The binder covers a surface of the Catenuloplanes anti-anti-sigma factor formed by a helix, the loop that follows it, nearby strands and the end of a second helix. It is an antibody Fv with a heavy chain (HC) and a light chain (LC). All structures and binding effects here are computed, not measured.

Target sequence: MKSEDGEGTIRLSISGDVDNDVAPALTDIIANAADQPGTGPIVVDLDRVSALTAAGIRALLEGRAAAERCDRPYRIVNVHDETAGHALRVSGLADIAEPVTVVHQRR

Starting design: VH: EVKLHQSGAELVNPGASVKISCKAPGYNIIYLTIEWVKQRPGHGLEWIGEISPFFGLINYNEKFKDKATFTADTSSNTAYMQLSSLTSDDSAVYYCAKRVEYYWGQGTTVTVSS VL: DIELTQSPSSMYASLGERVTITCKASQDIKNRLNWFQQKPGKSPKTLIYHTNNLADGVPSRFSGSGSGQDYSLIISSLEFEDMGIYYCLQSNSYPFTFGGGTKLELK

Folding the sequences together gives this model.
Amino acid sequence: MKSEDGEGTIRLSISGDVDNDVAPALTDIIANAADQPGTGPIVVDLDRVSALTAAGIRALLEGRAAAERCDRPYRIVNVHDETAGHALRVSGLADIAEPVTVVHQRR
Amino acid sequence: EVKLHQSGAELVNPGASVKISCKAPGYNIIYLTIEWVKQRPGHGLEWIGEISPFFGLINYNEKFKDKATFTADTSSNTAYMQLSSLTSDDSAVYYCAKRVEYYWGQGTTVTVSS
Amino acid sequence: DIELTQSPSSMYASLGERVTITCKASQDIKNRLNWFQQKPGKSPKTLIYHTNNLADGVPSRFSGSGSGQDYSLIISSLEFEDMGIYYCLQSNSYPFTFGGGTKLELK
Repeated sequence: MKSEDGEGTIRLSISGDVDNDVAPALTDIIANAADQPGTGPIVVDLDRVSALTAAGIRALLEGRAAAERCDRPYRIVNVHDETAGHALRVSGLADIAEPVTVVHQRR
Repeated sequence: EVKLHQSGAELVNPGASVKISCKAPGYNIIYLTIEWVKQRPGHGLEWIGEISPFFGLINYNEKFKDKATFTADTSSNTAYMQLSSLTSDDSAVYYCAKRVEYYWGQGTTVTVSS
Repeated sequence: DIELTQSPSSMYASLGERVTITCKASQDIKNRLNWFQQKPGKSPKTLIYHTNNLADGVPSRFSGSGSGQDYSLIISSLEFEDMGIYYCLQSNSYPFTFGGGTKLELK
């Protein structure tokens, strides 16, 4: 996992499987990011995620709640349908989950 | 609900240093922001600073910049505050707390002998 | 540094009474205002974080409100266990700063 801080936006790049072992850390990282001084969006980048389990979905939902409590926009980006897209749609995150585009994905 | 656990009370000589530990059971301290706070008897609360290891951020209140040093140790899952060159003004209760909800430790009393 | 002015510095109130404690910041702190209670000999206990979020395990008689520079902690119906000292803390700008405290005593 990695983070970026540019002009109030905090991007969290997640890699690998997001399961029971990783989900608590993801929850804490997103909450910590949202609580930092600043009002820019929290962007969770799933481009390199291999699998997203129910625990991972709960962490992302808790992350949205944390960002909302801190008055920060929350986006989930670079979602691959084969790993995460279906799970995100059925879990109430579809409206803020952005799929990988052909231009971004092929480069 | 998680409470932070701090190291025990310290009685030390002037000029010495102390290192206070802070643990957050059920969490990996690397992913947290740990706050450090001072309270002298009969006084209010003073913010010493904070450490956010995952983001590589340490922020000291300028008032304490030459007094306090924060570290976090991955292998022991422990955050530390070291206080140096102790004087009687450093006698106080010191707290750690984790953001976001500010879960607090029980406090560590430091007494600098006269 | 951002100055927080708590009002009143002390007060007496009766059981069942509605109590309001205010915290005024010297500049906009963008809802990053937190409330703590401290009883004698104990560590602080978090009541409210980010203006109006009730901390885990805190009774619903506690609430927070405000925006910009003006914030309030409200106890809807005072109970015996609510006596102690109340502090606000801004977490918007470094260094973070506490208010001077409000001592709440029962009549």

Numbering is sequential along each chain, and residues without an HC or LC label belong to the target. Each step modifies, and is compared with, the working design, the best so far.

Step 1 puts phenylalanine in place of HC Tyr31, tyrosine in place of HC Thr33 and alanine in place of HC Arg99. Predicted binding falls sharply. Originally, HC Tyr31 rests on Ala25 and Ile29, HC Thr33 hydrogen-bonds to Asn32, and HC Arg99 forms a salt bridge with Asp35. The variant cannot be placed reliably, though alanine could not keep that bridge.

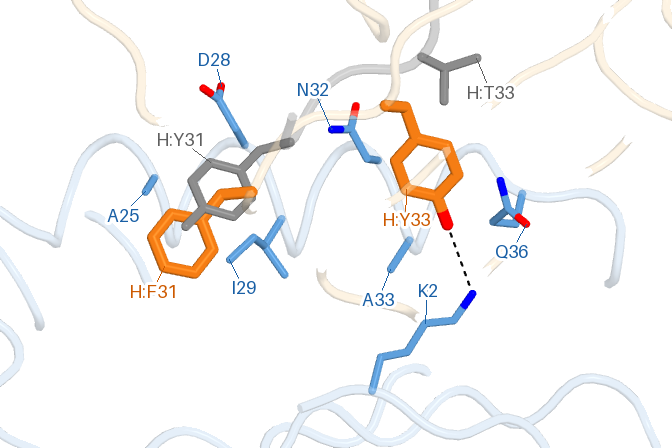
HC Phe31 and HC Tyr33 near Ile29 and Asn32, with old side chains gray, new ones orange and target residues blue. These views use one predicted model apiece and draw its polar contacts as dashes; the discussion ignores those that don't recur across predictions.

In step 2, the predicted effect of leucine in place of HC Ser52 and methionine in place of HC Phe55 is neutral. Within CDR-H2, leucine packs against Gln36, which serine only grazes, while methionine keeps Ser3 and Ala33 but loses Leu12 and Asn32. Gains and losses may cancel, and neither replacement is kept.

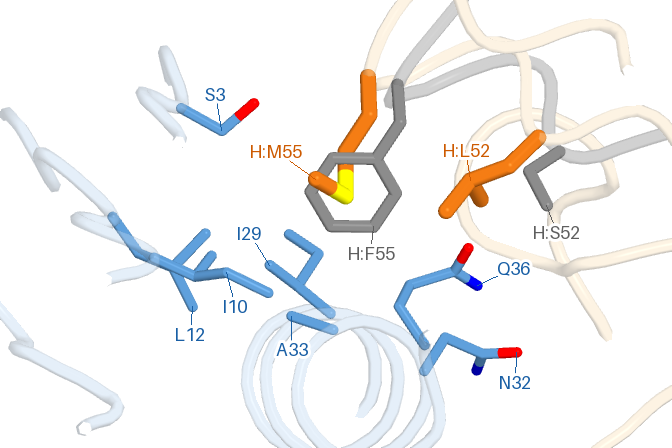
HC Met55 and HC Leu52 with Leu12, Ala33 and Gln36.

For modelled binding, step 3, with tyrosine in place of HC Thr33, leucine in place of HC Arg99 and isoleucine in place of HC Val100, is strongly detrimental. No dependable complex emerges. Both original CDR-H3 residues meet Asp35, and leucine would deprive that carboxylate of its positive partner.

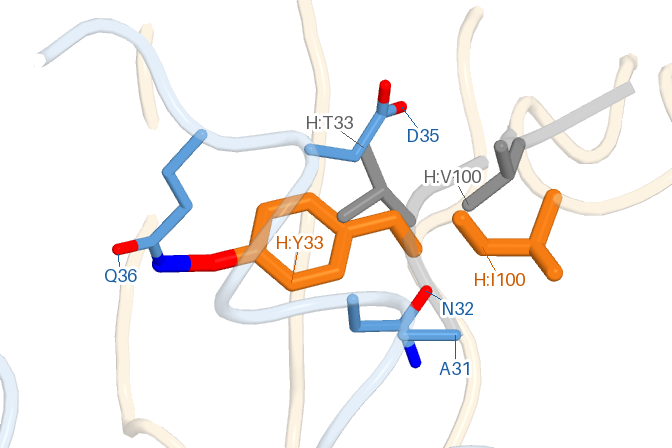
HC Ile100 and HC Tyr33 with Ala31, Asn32 and Asp35.

Step 4, with serine in place of HC Asn28, methionine in place of HC Thr33 and glutamine in place of HC Leu57, is expected to hurt binding badly. The binder's position becomes uncertain. Of the original residues, only threonine makes a definite contact, so losing its hydrogen bond to Asn32 is a plausible cause.

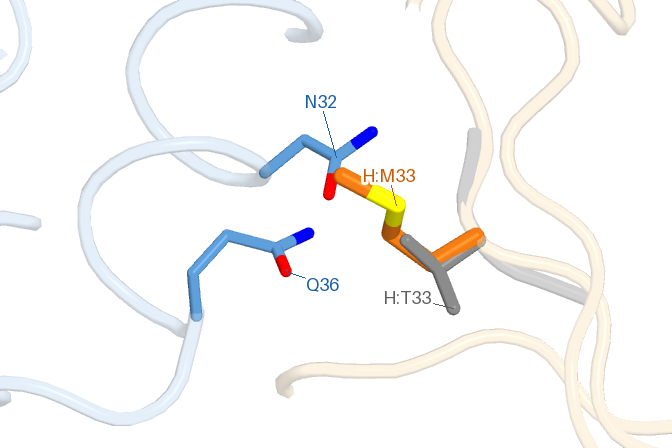
HC Met33 overlaid on the working design's pose, beside Asn32 and Gln36.

Step 5 puts isoleucine in place of HC Phe55 and asparagine in place of LC Tyr94. Predicted binding moves downward. Isoleucine retains Asn32 and Ala33 but no longer reaches Ser3 or Leu12, and asparagine gives up the CDR-L3 ring's packing against Pro37. Both changes probably bury less nonpolar surface.

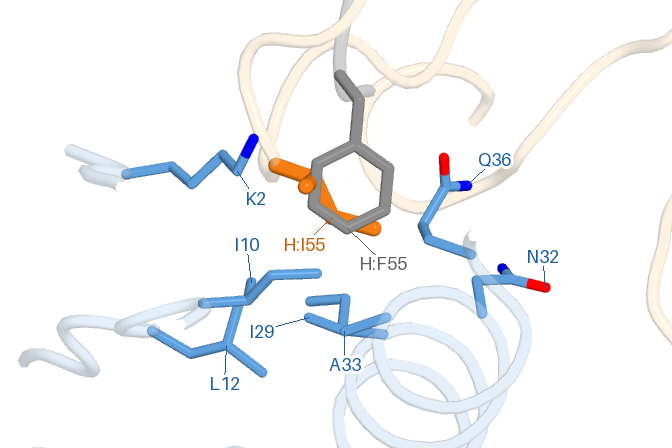
HC Ile55 with Leu12, Asn32 and Ala33.

In step 6, the computed effect of asparagine in place of HC Val100 and tyrosine in place of LC His50 is neutral. Asparagine trades packing against Ala31 and Asp35 for a backbone hydrogen bond to Asp35. Tyrosine loses histidine's bond to Asp35 but lies along Arg69, Cys70 and Asp71, bonding to the Cys70 backbone. The working design is unchanged.

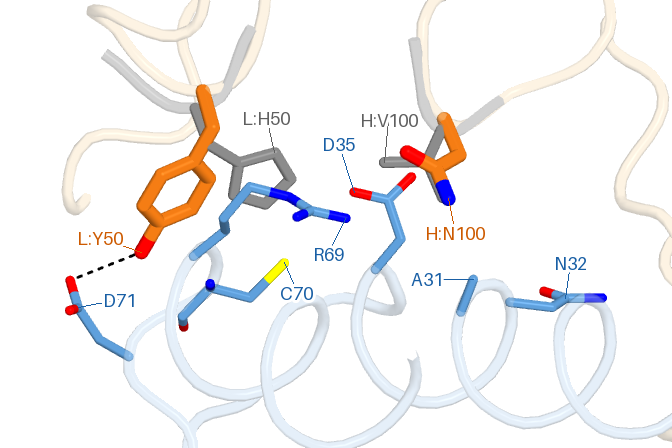
LC Tyr50 and HC Asn100 with Asp35, Arg69 and Cys70.

As far as predicted binding goes, step 7, with tyrosine in place of HC Phe54, aspartate in place of HC Gly56 and glutamine in place of HC Leu57, is beneficial. Tyrosine keeps Met1 and Ile29, adds Lys2 and Leu12, and hydrogen-bonds to the Met1 backbone, while neighboring HC Phe55 gains Ile10 and Ile29. The aspartate and glutamine make little or no contact, which points to tyrosine without isolating it. All three are carried forward.

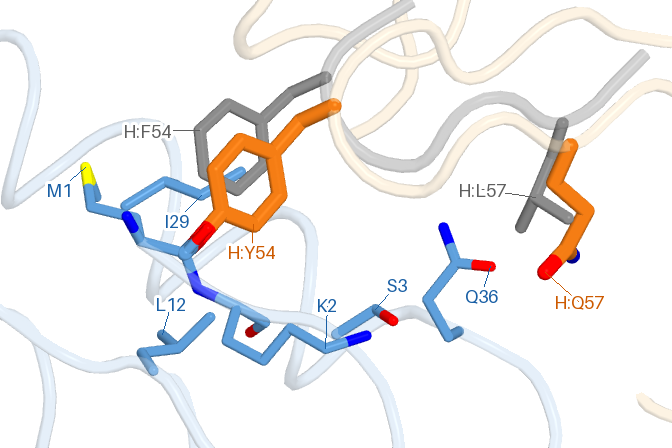
HC Tyr54 and HC Gln57 with Met1, Leu12, Ile29 and Gln36.

Step 8, with isoleucine in place of HC Thr33, lysine in place of HC Tyr54 and glycine in place of LC Asn53, is predicted to hurt binding greatly. Its contacts cannot be assigned with confidence. Isoleucine lacks threonine's hydroxyl for Asn32 and Gln36, lysine would bring charge toward Leu12 and Ile29, and glycine offers Arg69 no side chain.

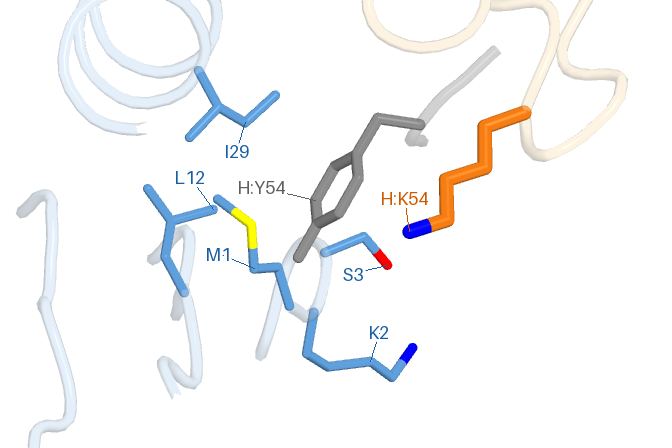
HC Lys54 overlaid on the working design's pose, near Lys2, Leu12 and Ile29.

Step 9 puts leucine in place of LC Arg32 and phenylalanine in place of LC Ser91. Modelled binding drops steeply, leaving no trustworthy arrangement. The CDR-L1 arginine hydrogen-bonds to the backbone of Ala34, Asp35, Gln36 and Gly38, which a leucine side chain cannot do. Phenylalanine may also crowd Pro37, which serine just brushes.

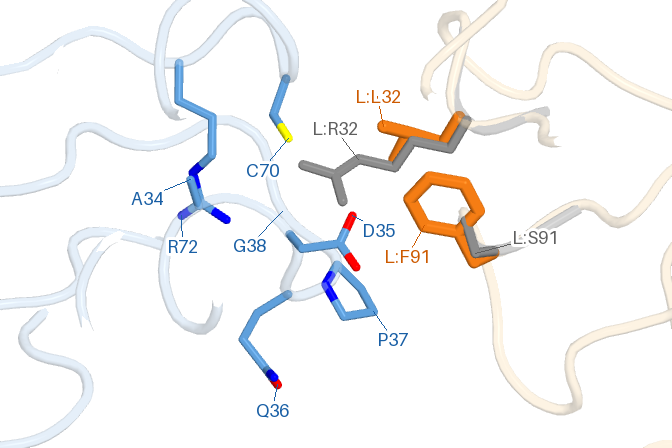
LC Leu32 and LC Phe91 overlaid on the working design's pose, beside Ala34 through Gly38.

In step 10, the predicted effect of leucine in place of HC Phe55, histidine in place of LC Arg32 and serine in place of LC Asn53 is highly detrimental. Leucine leaves the hydrophobic patch and retains only Gln36, histidine loses arginine's backbone bonds, and serine scarcely reaches Arg69. Each seems too short for its predecessor's role.

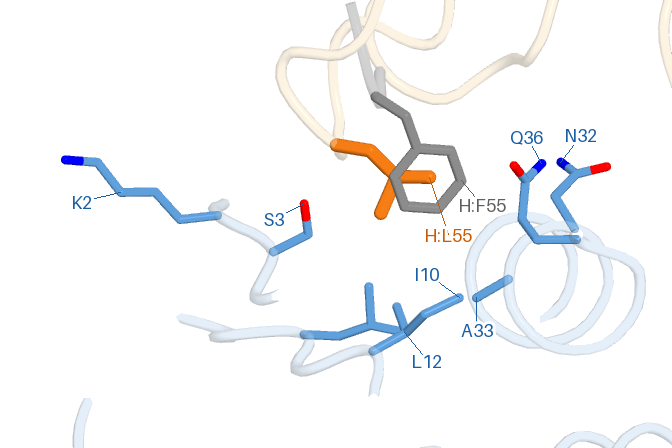
HC Leu55 with Ile10, Leu12 and Gln36.

For computed binding, step 11, with tyrosine in place of HC Thr33, phenylalanine in place of HC Tyr54 and lysine in place of HC Arg99, is very unfavorable. Tyrosine still hydrogen-bonds to Gln36 but only packs against Asn32, and phenylalanine holds only Ile29. Lysine loses the bond to the Asp35 backbone while keeping the salt bridge, so conserving that charge apparently cannot rescue this combination.

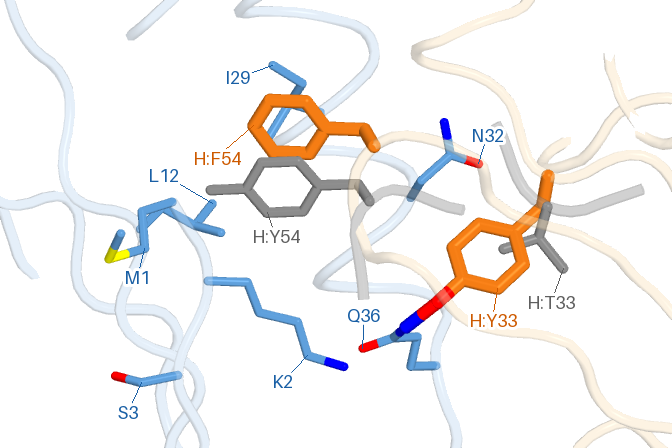
HC Phe54 and HC Tyr33 with Ile29, Asn32 and Gln36.

Step 12, with glutamine in place of HC Leu32 and leucine in place of HC Tyr54, is expected to weaken binding. Glutamine gains a hydrogen bond to Asp28, but the new leucine touches only Ile29, and HC Phe55 loses Ile10, Leu12 and Ile29. The lost packing likely outweighs the added bond.

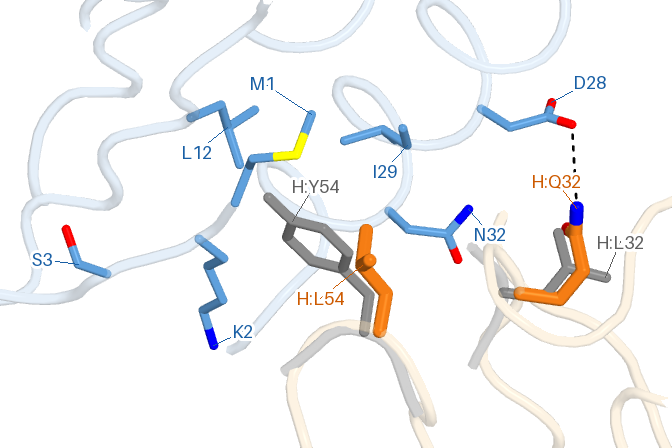
HC Leu54 and HC Gln32 with Leu12, Asp28 and Ile29.

Step 13 puts glutamate in place of HC Ser52 and alanine in place of LC Phe96. Predicted binding declines sharply, and the complex is poorly defined. Alanine removes a ring from Pro37, while glutamate may bury a charge where serine lightly meets Gln36.

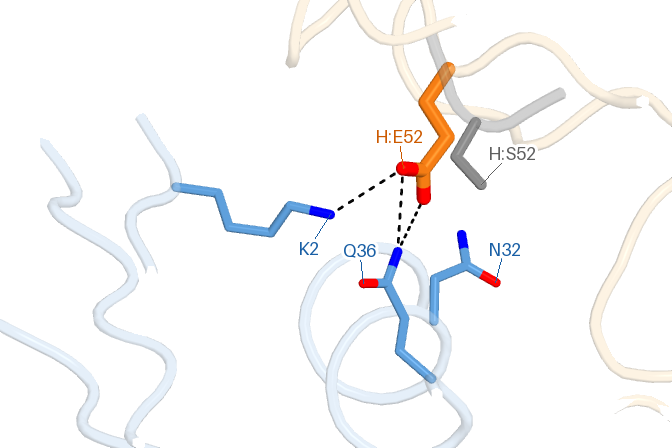
HC Glu52 with Lys2, Asn32 and Gln36.

In step 14, the modelled effect of threonine in place of HC Phe55, tyrosine in place of LC Asn92 and glutamate in place of LC Tyr94 is severely detrimental. No reliable placement is found. The original asparagine hardly meets Pro37, so the likelier cause is the loss of rings from the Leu12 patch and Pro37.

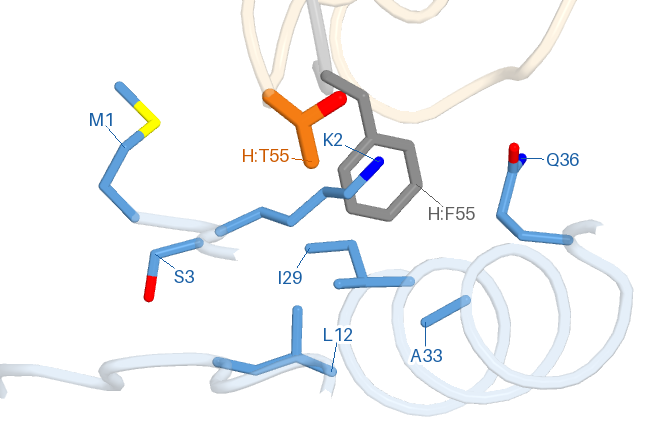
HC Thr55 with Leu12, Ile29 and Ala33.

As far as predicted binding goes, step 15, with tyrosine in place of LC Asn53 and tryptophan in place of LC Tyr94, is beneficial. Tyrosine stays against Arg69 without asparagine's bond to its backbone, and tryptophan stays against Pro37. Larger side chains may cover these partners better, though the contacts do not settle why. Elsewhere, HC Gln57 gains a hydrogen bond to Gln36 and HC Tyr54 leaves Met1. Both replacements are carried forward.

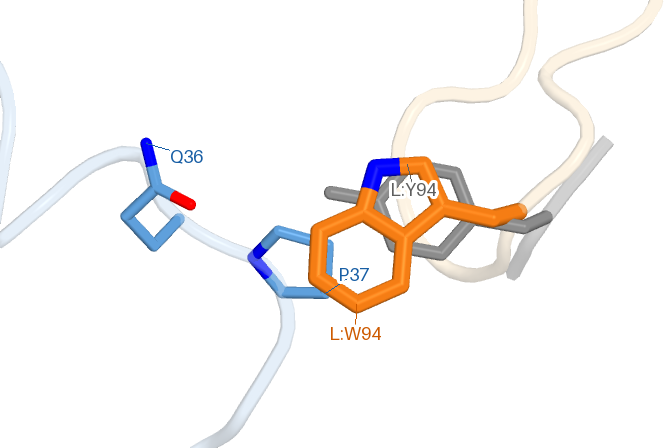
LC Trp94 with Gln36 and Pro37.

Step 16, with serine in place of HC Leu32, lysine in place of LC Asn31 and isoleucine in place of LC Trp94, is predicted to hurt binding greatly. Serine loses the packing against Asp28 and isoleucine that against Pro37, while lysine, like asparagine, only skims Asp71. HC Thr33 also loses its hydrogen bonds, suggesting a wider shift.

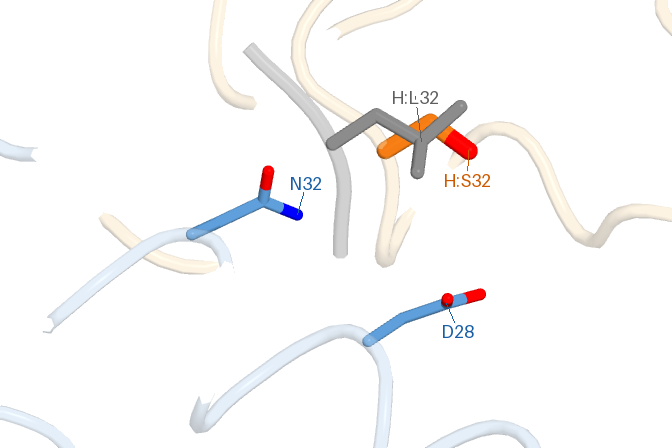
HC Ser32 with Asp28 and Asn32.

Step 17 puts phenylalanine in place of HC Tyr54, asparagine in place of LC Tyr53 and tyrosine in place of LC Trp94. Computed binding moves steeply downward. These restored starting residues still meet Ile29, Arg69 and Pro37, respectively, but HC Phe55 loses Ile10 and Leu12. HC Asp56 and HC Gln57 remain, so they appear insufficient to sustain the gains.

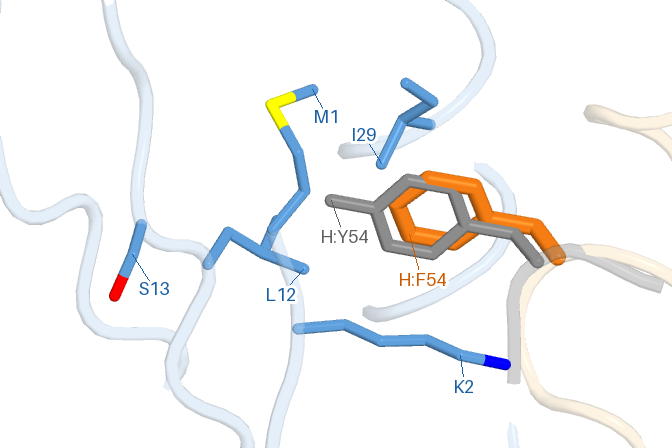
HC Phe54 with Met1, Leu12 and Ile29.

The best design is that of step 15, carrying HC Tyr54, HC Asp56, HC Gln57, LC Tyr53 and LC Trp94. It is predicted to bind far better than the start, with moderate confidence in its interface.

Final design: VH: EVKLHQSGAELVNPGASVKISCKAPGYNIIYLTIEWVKQRPGHGLEWIGEISPYFDQINYNEKFKDKATFTADTSSNTAYMQLSSLTSDDSAVYYCAKRVEYYWGQGTTVTVSS VL: DIELTQSPSSMYASLGERVTITCKASQDIKNRLNWFQQKPGKSPKTLIYHTNYLADGVPSRFSGSGSGQDYSLIISSLEFEDMGIYYCLQSNSWPFTFGGGTKLELK

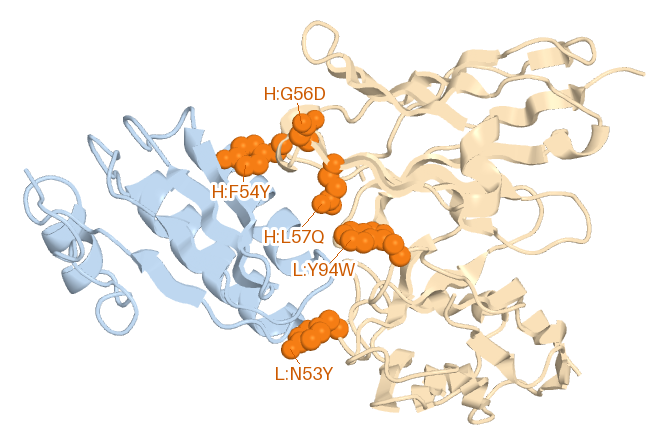
The final complex, with the target pale blue, the binder pale orange and side chains that differ from the start as orange spheres.

The predictions favor a polar center flanked by aromatic rings, although no replacement is tested alone. At the center, they prefer the small hydroxyl side chain of HC Thr33 for Asn32 and Gln36, the positive charge of HC Arg99 for Asp35, and the long hydrogen-bond donor LC Arg32 for the backbone around Gln36. Around it, they favor HC Tyr31, HC Tyr54 and HC Phe55 over the patch containing Ile10, Leu12 and Ile29, LC Trp94 and LC Phe96 against Pro37, and LC Tyr53 along Arg69. Methionine at HC 55, asparagine at HC 100 and tyrosine at LC 50 appear tolerated in the combinations tried. The predictions disfavor bulkier residues at HC 33, replacement of either arginine, and small, branched or charged substitutes for the rings at HC 54, HC 55, LC 94 and LC 96.